Interviewer: A methionine sits on a helix at this site, with a tyrosine beside it. The target is an anti-sigma regulatory factor, a Ser/Thr protein kinase from Lachnospiraceae: MVEKHELQIDATTENLQAVLDFVDEHLDRLNCSAKARMQIDIAVEEIFVNIASYAYSPETGKAILKVESDEETGMVRIALADCGIPYNPLEKGDPDVTLAAEDREIGGLGVYMVKKSMDDVLYEFKDGWNVLTLIKRC

The starting design is a 64-residue minibinder with two helices: NRDANGRRLLTPAQKRHIAFLRNAAQGFRDNIAAETSGQQRWLLKRWLAHLEAFIASTIDDAQY

The two are predicted to dock like this:
Amino acid sequence: MVEKHELQIDATTENLQAVLDFVDEHLDRLNCSAKARMQIDIAVEEIFVNIASYAYSPETGKAILKVESDEETGMVRIALADCGIPYNPLEKGDPDVTLAAEDREIGGLGVYMVKKSMDDVLYEFKDGWNVLTLIKRC
Amino acid sequence: NRDANGRRLLTPAQKRHIAFLRNAAQGFRDNIAAETSGQQRWLLKRWLAHLEAFIASTIDDAQY
């Protein structure tokens, strides 16, 4: 059975827990492993905090989360959308992990961890919306 | 190649990757120590915890 659920919420760090609770409620329905659940929660947090911090800055705006799940395959698709400035975080390349310590790059690690922990991550700018979709099989 | 417990030994590339991630974690610790905003420090601590979990998972995946 494919289920679809939506949350519309102000994109603020104060609302992060409400976002995570919304996602976790739907992951519980899929018998998601503890590891996959943690990876999804971290990914959702990274993307939502980026929206809250940058999409509308210095103003505030809304984020929309859409969770689609398929109990037969265990697939979860989580789309996070905003109407802020167009920005594809996936265009930044992976950090060069062979660099020496003094050349380390701290920026971009959040997206790097998301890309490594999800089965797929997709970006689309459509009809004025940034839409970033996280895909993971539980 | 495996250790005494049957876990795969890390390749040189895996060791460099893990060393990079550990150095980034130290960067977060330094930033937390210097940060004066309570809310920003809270966010940095969350990111450090996530990075440390990611490091543990990366090692586990490489060895099993």

How do they meet?

Designer: That methionine, the target's M113, lies against binder residues L51 and F54 on helix 2, while helix 1 reaches the target loop around V97. Every structure and binding effect described here is computed, not measured.

Interviewer: What do Q39→F and F54→Y do, both on the binder's helix 2?

Designer: The binder's Q39 hydrogen-bonds to target T13, and F54 rests against target Y112, M113 and K116. Predicted binding is much weaker. The variant has no reliable placement, so contacts cannot say which edit is responsible.

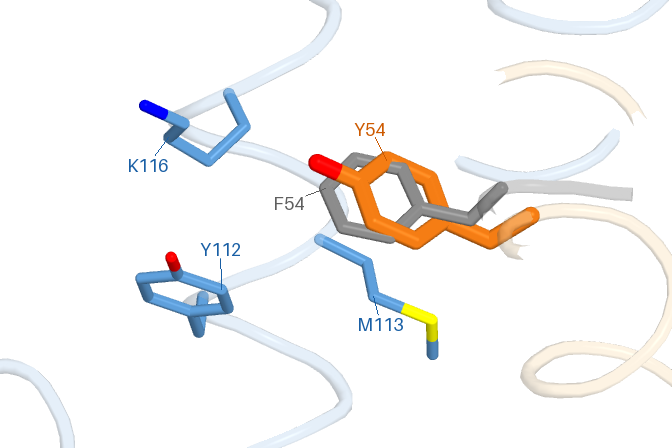
F54→Y beside target Y112, M113 and K116, with the old side chain gray, the new one orange and target residues blue. Each close-up shows one of several predicted models, with close polar atoms joined by dashes; the text goes by what most predictions agree on, which may be fewer bonds.

Interviewer: And W47→F with H50→R, on the same helix?

Designer: W47 only grazes target E46, and H50 contacts target I42 and E45. This is a far better predicted binder, and it becomes the parent sequence, the one later edits build on. F47 settles against target I106, L109, G110 and M113, while R50 keeps the histidine's contacts and forms salt bridges with E45 and E46. The smaller ring probably fits the nonpolar patch and arginine suits the acidic pair, though their contributions cannot be separated.

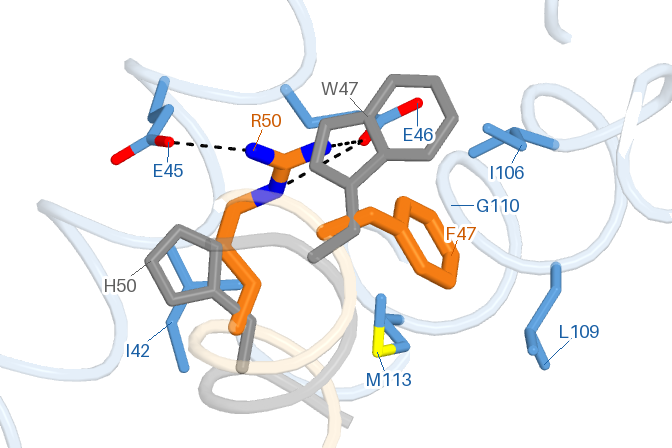
W47→F and H50→R with target I42, E45, E46, L109 and M113.

Interviewer: What about H17→V on helix 1, with L51→I?

Designer: H17 hydrogen-bonds to target Y112, and L51 touches target L109 and M113. The predicted effect is negative. I51 keeps both partners, but V17 meets target V97 in place of Y112, so the lost hydrogen bond is a plausible cause.

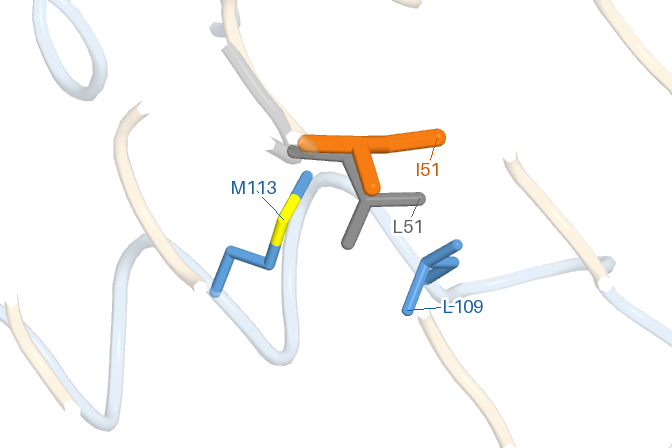
L51→I next to target L109 and M113.

Interviewer: Suppose F28→K on helix 1 comes with S57→I on helix 2.

Designer: F28 leans on target I106, while S57 scarcely reaches the target's K35, M38 and Q39. The modelled interaction gets stronger, and both edits enter the parent sequence. K28 has no stable partner, but I57 packs against all three of the serine's neighbours. Its added nonpolar bulk may outweigh the loss of the ring.

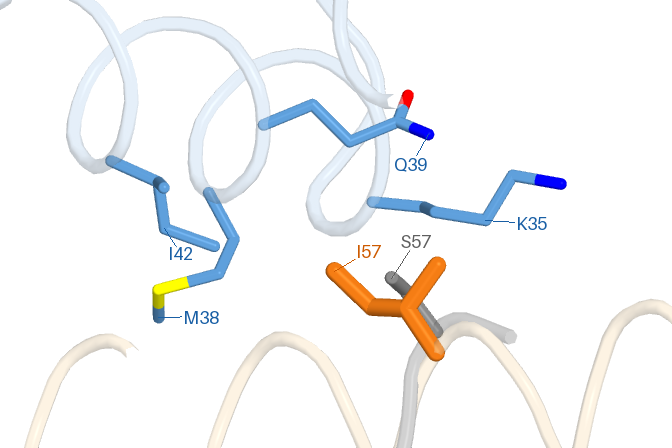
S57→I among target K35, M38, Q39 and I42.

Interviewer: How do H17→R, L51→A and F54→E fare?

Designer: H17 contacts target V97 and Y112, while L51 and F54 cover the patch around target M113. These edits are predicted to weaken binding greatly, and no dependable complex emerges. Stripping two hydrophobic side chains from that patch is a likely cost.

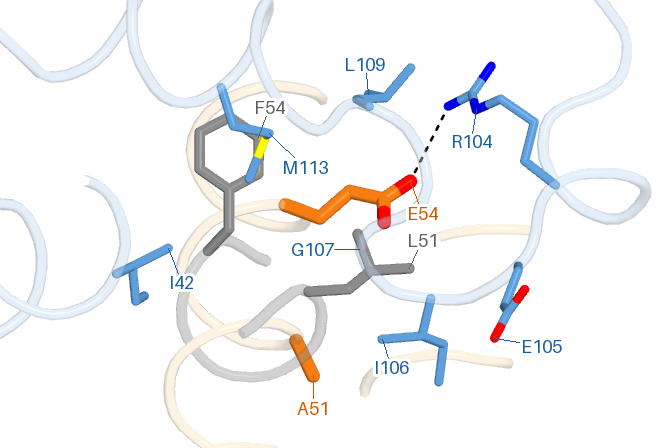
F54→E and L51→A with target I42, I106, L109 and M113.

Interviewer: What of R46→L, R50→K and F54→I?

Designer: Both arginines pair with target E45, R50 also with E46, and F54 spans target Y112, M113 and K116. The variant is a much poorer predicted binder, with no trustworthy pose. It may disturb the salt bridges and aromatic packing at once.

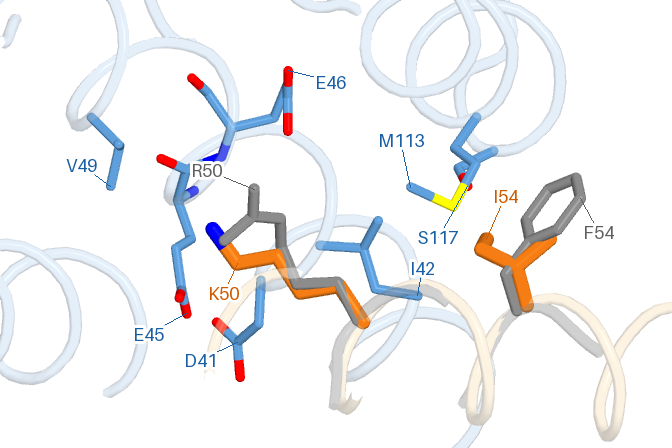
R50→K and F54→I, overlaid on the earlier design's pose, near target I42, E45, E46 and M113.

Interviewer: And N31→K, Q39→H and Y64→Q?

Designer: Neither N31 on helix 1 nor the terminal Y64 holds a contact, and the binder's Q39 just brushes target T13. Predicted binding is stronger, so all three are carried forward. H39 now lies against T13, while K31 and Q64 remain free. The ring's packing could explain the gain, but it is not isolated.

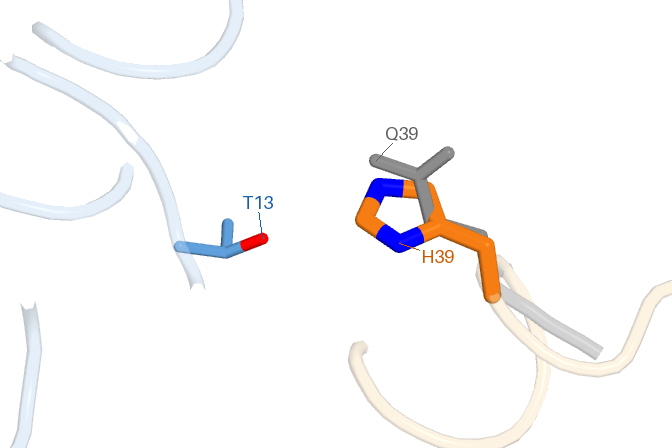
The binder's Q39→H beside target T13.

Interviewer: What happens with H17→F, R50→H and A53→I?

Designer: H17 hydrogen-bonds to target Y112, R50 bridges the target's glutamate pair, and A53 touches target M38. The modelled interaction gets weaker. F17 contacts target V97 and Y112, and I53 adds target I42, but that hydrogen bond and both of R50's salt bridges disappear. Extra nonpolar surface apparently cannot replace them.

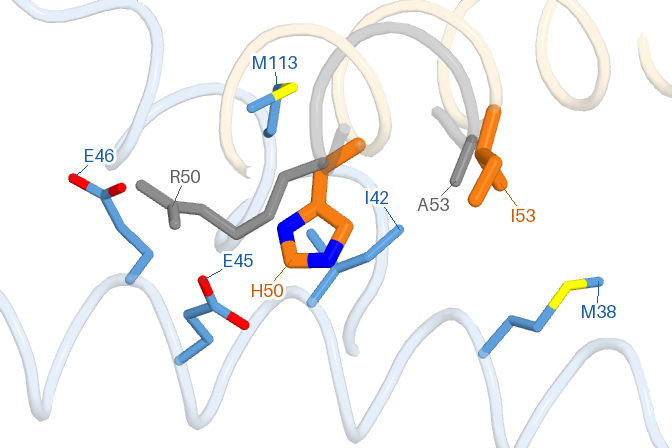
R50→H and A53→I with target M38, I42, E45 and E46.

Interviewer: How about F54→Y paired with I57→T?

Designer: F54 sits on target Y112, M113 and K116, and I57 on target K35, M38 and Q39. This is a poorer predicted binder. Y54 loses Y112, and T57 hardly reaches K35 and M38. Each edit adds a hydroxyl where nonpolar packing seems preferred.

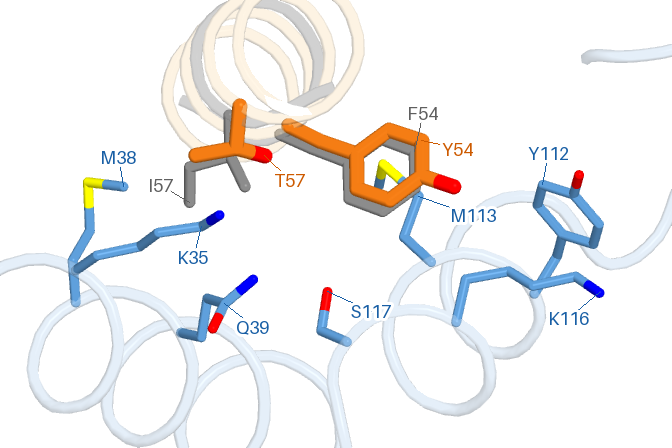
F54→Y and I57→T with target K35, M38, Y112, M113 and K116.

Interviewer: What follows from R46→F and R50→N?

Designer: These arginines supply the salt bridges to target E45 and E46. The pair of edits is predicted to weaken binding. F46 gains packing against target L16, L20 and E45, while N50 retains only target I42. Leaving the acids without positive partners probably costs more than the ring adds.

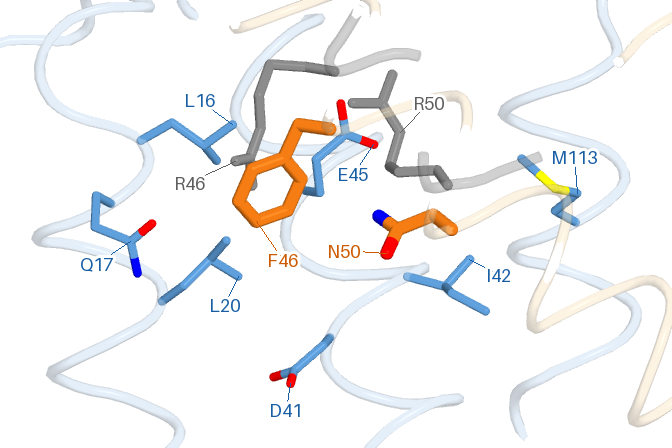
R46→F and R50→N near target L16, L20, I42 and E45.

Interviewer: Take A19→V, F54→E and D61→S.

Designer: A19 has no lasting contact, F54 covers target M113, and D61 forms a salt bridge with target K35. The predicted effect is strongly negative, and the binder finds no convincing position. A charge on the hydrophobic patch and removal of the bridging aspartate could both contribute.

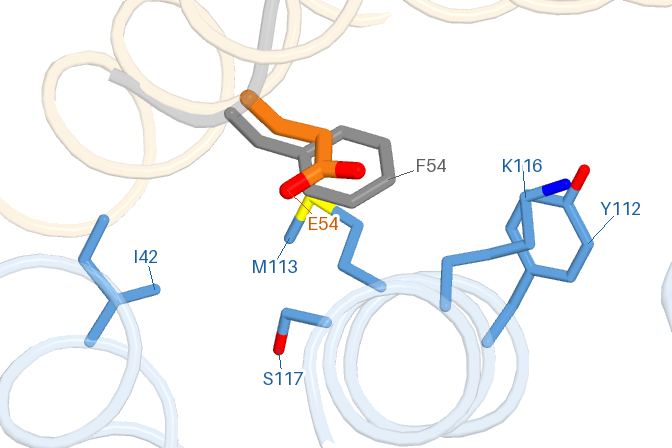
F54→E beside target Y112, M113 and K116.

Interviewer: And D3→N with F20→Y?

Designer: D3, in the binder's opening loop, has no steady partner, and F20 on helix 1 touches target V97. Predicted binding is essentially unchanged, so the parent sequence stays. N3 remains free and Y20 shifts to target E105, perhaps an even trade.

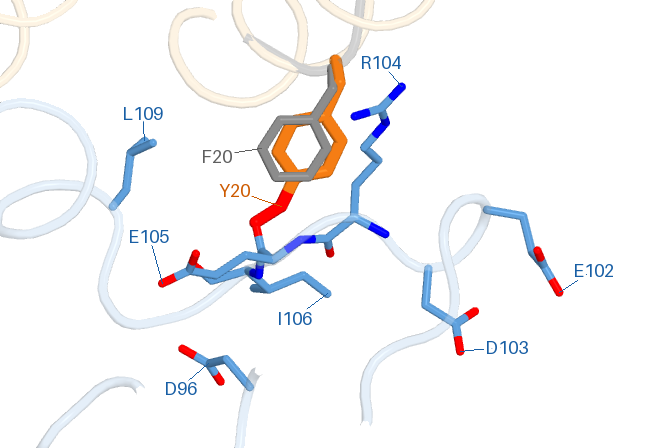
F20→Y near target D103, R104 and E105.

Interviewer: What do A19→T, R50→H and F54→L give?

Designer: A19 is unengaged, R50 pairs with target E45 and E46, and F54 contacts target Y112, M113 and K116. The modelled interaction gets much weaker. T19 stays free, H50 makes no salt bridge, and L54 reaches only M113. The binder's W42 and L51 also lose contacts, suggesting that helix 2 sits less snugly.

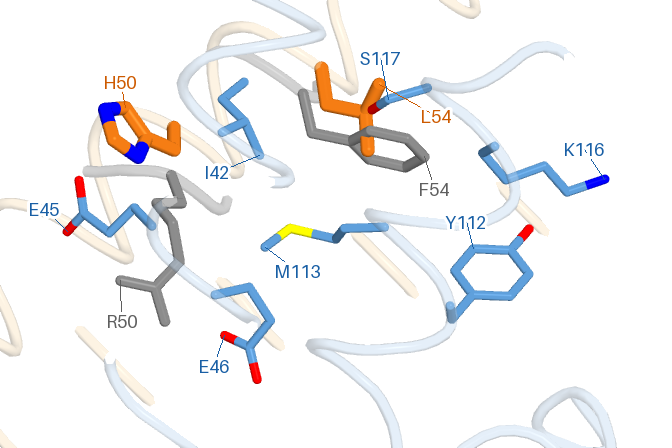
R50→H and F54→L with target E45, E46, Y112, M113 and K116.

Interviewer: How does the binder take W42→Y and L51→Y?

Designer: W42 on helix 2 lies against target T13 and L16, and L51 against target L109 and M113. Predicted binding is far weaker. Y42 holds no contact, and although Y51 keeps the leucine's partners, the binder's F47 loses M113. Tyrosine may be too short at one position and too bulky at the other.

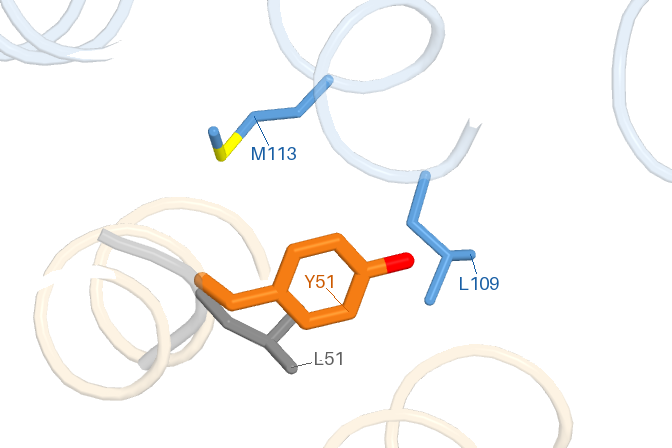
L51→Y beside target L109 and M113.

Interviewer: What about F20→L together with F54→E?

Designer: F20 meets target V97, and F54 meets target Y112, M113 and K116. The result is a far poorer predicted binder. L20 spreads across target P95, V97, L109 and Y112, yet E54 keeps only M113. The glutamate is the likelier cause, since every variant carrying it fares badly, though always alongside other edits.

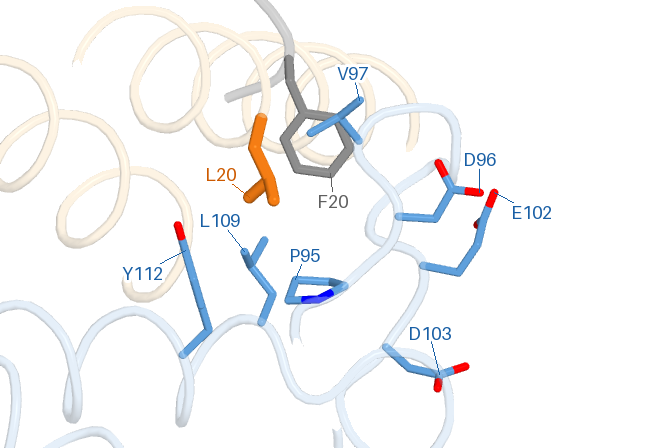
F20→L among target P95, V97, L109 and Y112.

Interviewer: Consider F47→N and I57→M.

Designer: F47 covers target L109, G110 and M113, and I57 touches target K35, M38 and Q39. The predicted effect is large and negative. M57 preserves those neighbours, but N47 disengages, and the binder's W42 loses target T13 and L16. That points toward the missing ring, which a small polar amide is unlikely to replace.

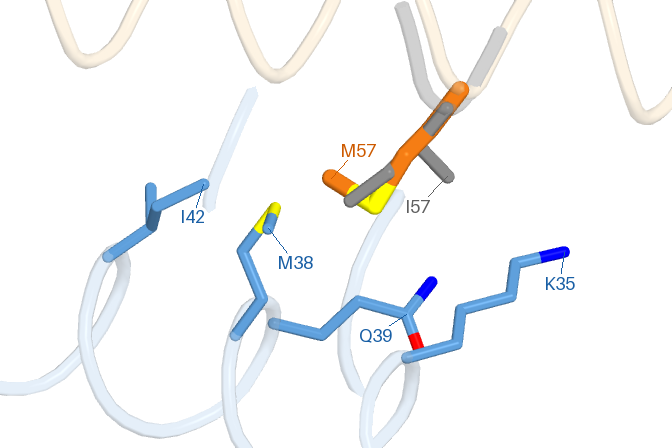
I57→M with target K35, M38, Q39 and I42.

Interviewer: And A24→M on helix 1, with R46→Y?

Designer: A24 skims target L109, and R46 pairs with target E45. These edits are predicted to weaken binding sharply, leaving no reliable pose to interpret. Crowding by the methionine and loss of the salt bridge are both possible.

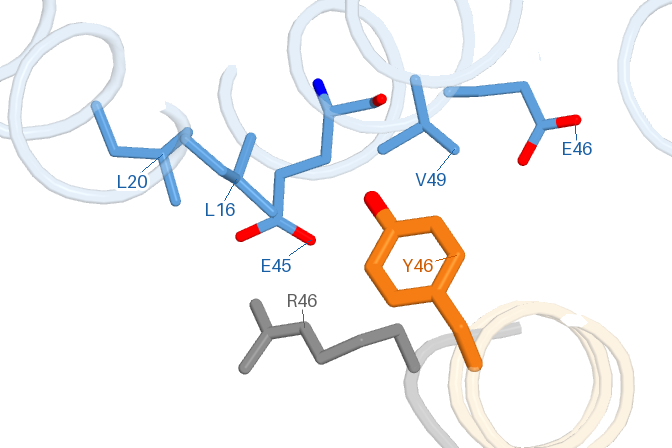
R46→Y near target L16, L20, E45, E46 and V49.

Interviewer: What does F20→Y do alongside A49→K?

Designer: F20 rests on target V97, while A49 on helix 2 has no regular partner. The predicted effect is about neutral, and neither edit is kept. Y20 touches target V97 and A101, and K49 stays free. This loop-facing position seems to accept either ring.

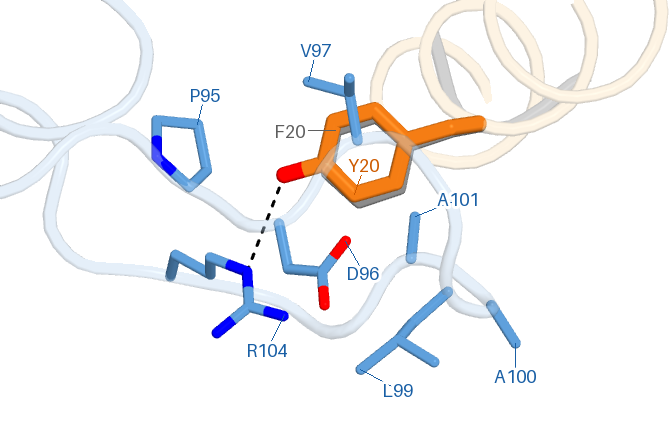
F20→Y beside target P95, V97 and A101.

Interviewer: Which design comes out best overall?

Designer: The one carrying F28→K, N31→K, Q39→H, W47→F, H50→R, S57→I and Y64→Q. It has a confidently modelled interface and is a far better predicted binder than the start: NRDANGRRLLTPAQKRHIAFLRNAAQGKRDKIAAETSGHQRWLLKRFLARLEAFIAITIDDAQQ

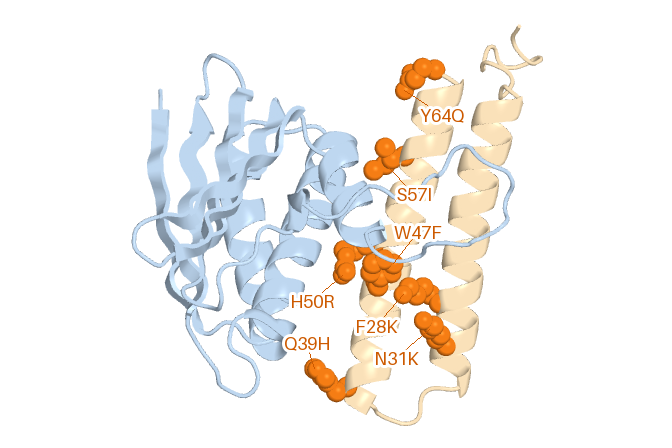
The whole final complex, with the target pale blue, the binder pale orange and side chains that differ from the start as orange spheres.

Interviewer: So what does this target want from a binder?

Designer: The predictions favor a helix that combines hydrophobic packing with matched charges. The binder's F47, L51 and F54 surround target M113, while R46 and R50 offer long, positive side chains to the acidic pair, target E45 and E46. At one end of that helix, the rings of H39 and W42 meet target T13. At the other, nonpolar I57 lies against target M38, and acidic D61 pairs with target K35. On helix 1, the models favor H17 with its hydrogen bond to target Y112, and accept phenylalanine or tyrosine at position 20.

They disfavor variants that replace F54, even with tyrosine, that put small polar residues at binder positions 47 or 57, or that give up the arginines, even for extra packing. Because the edits come in groups, each single-position preference remains an inference.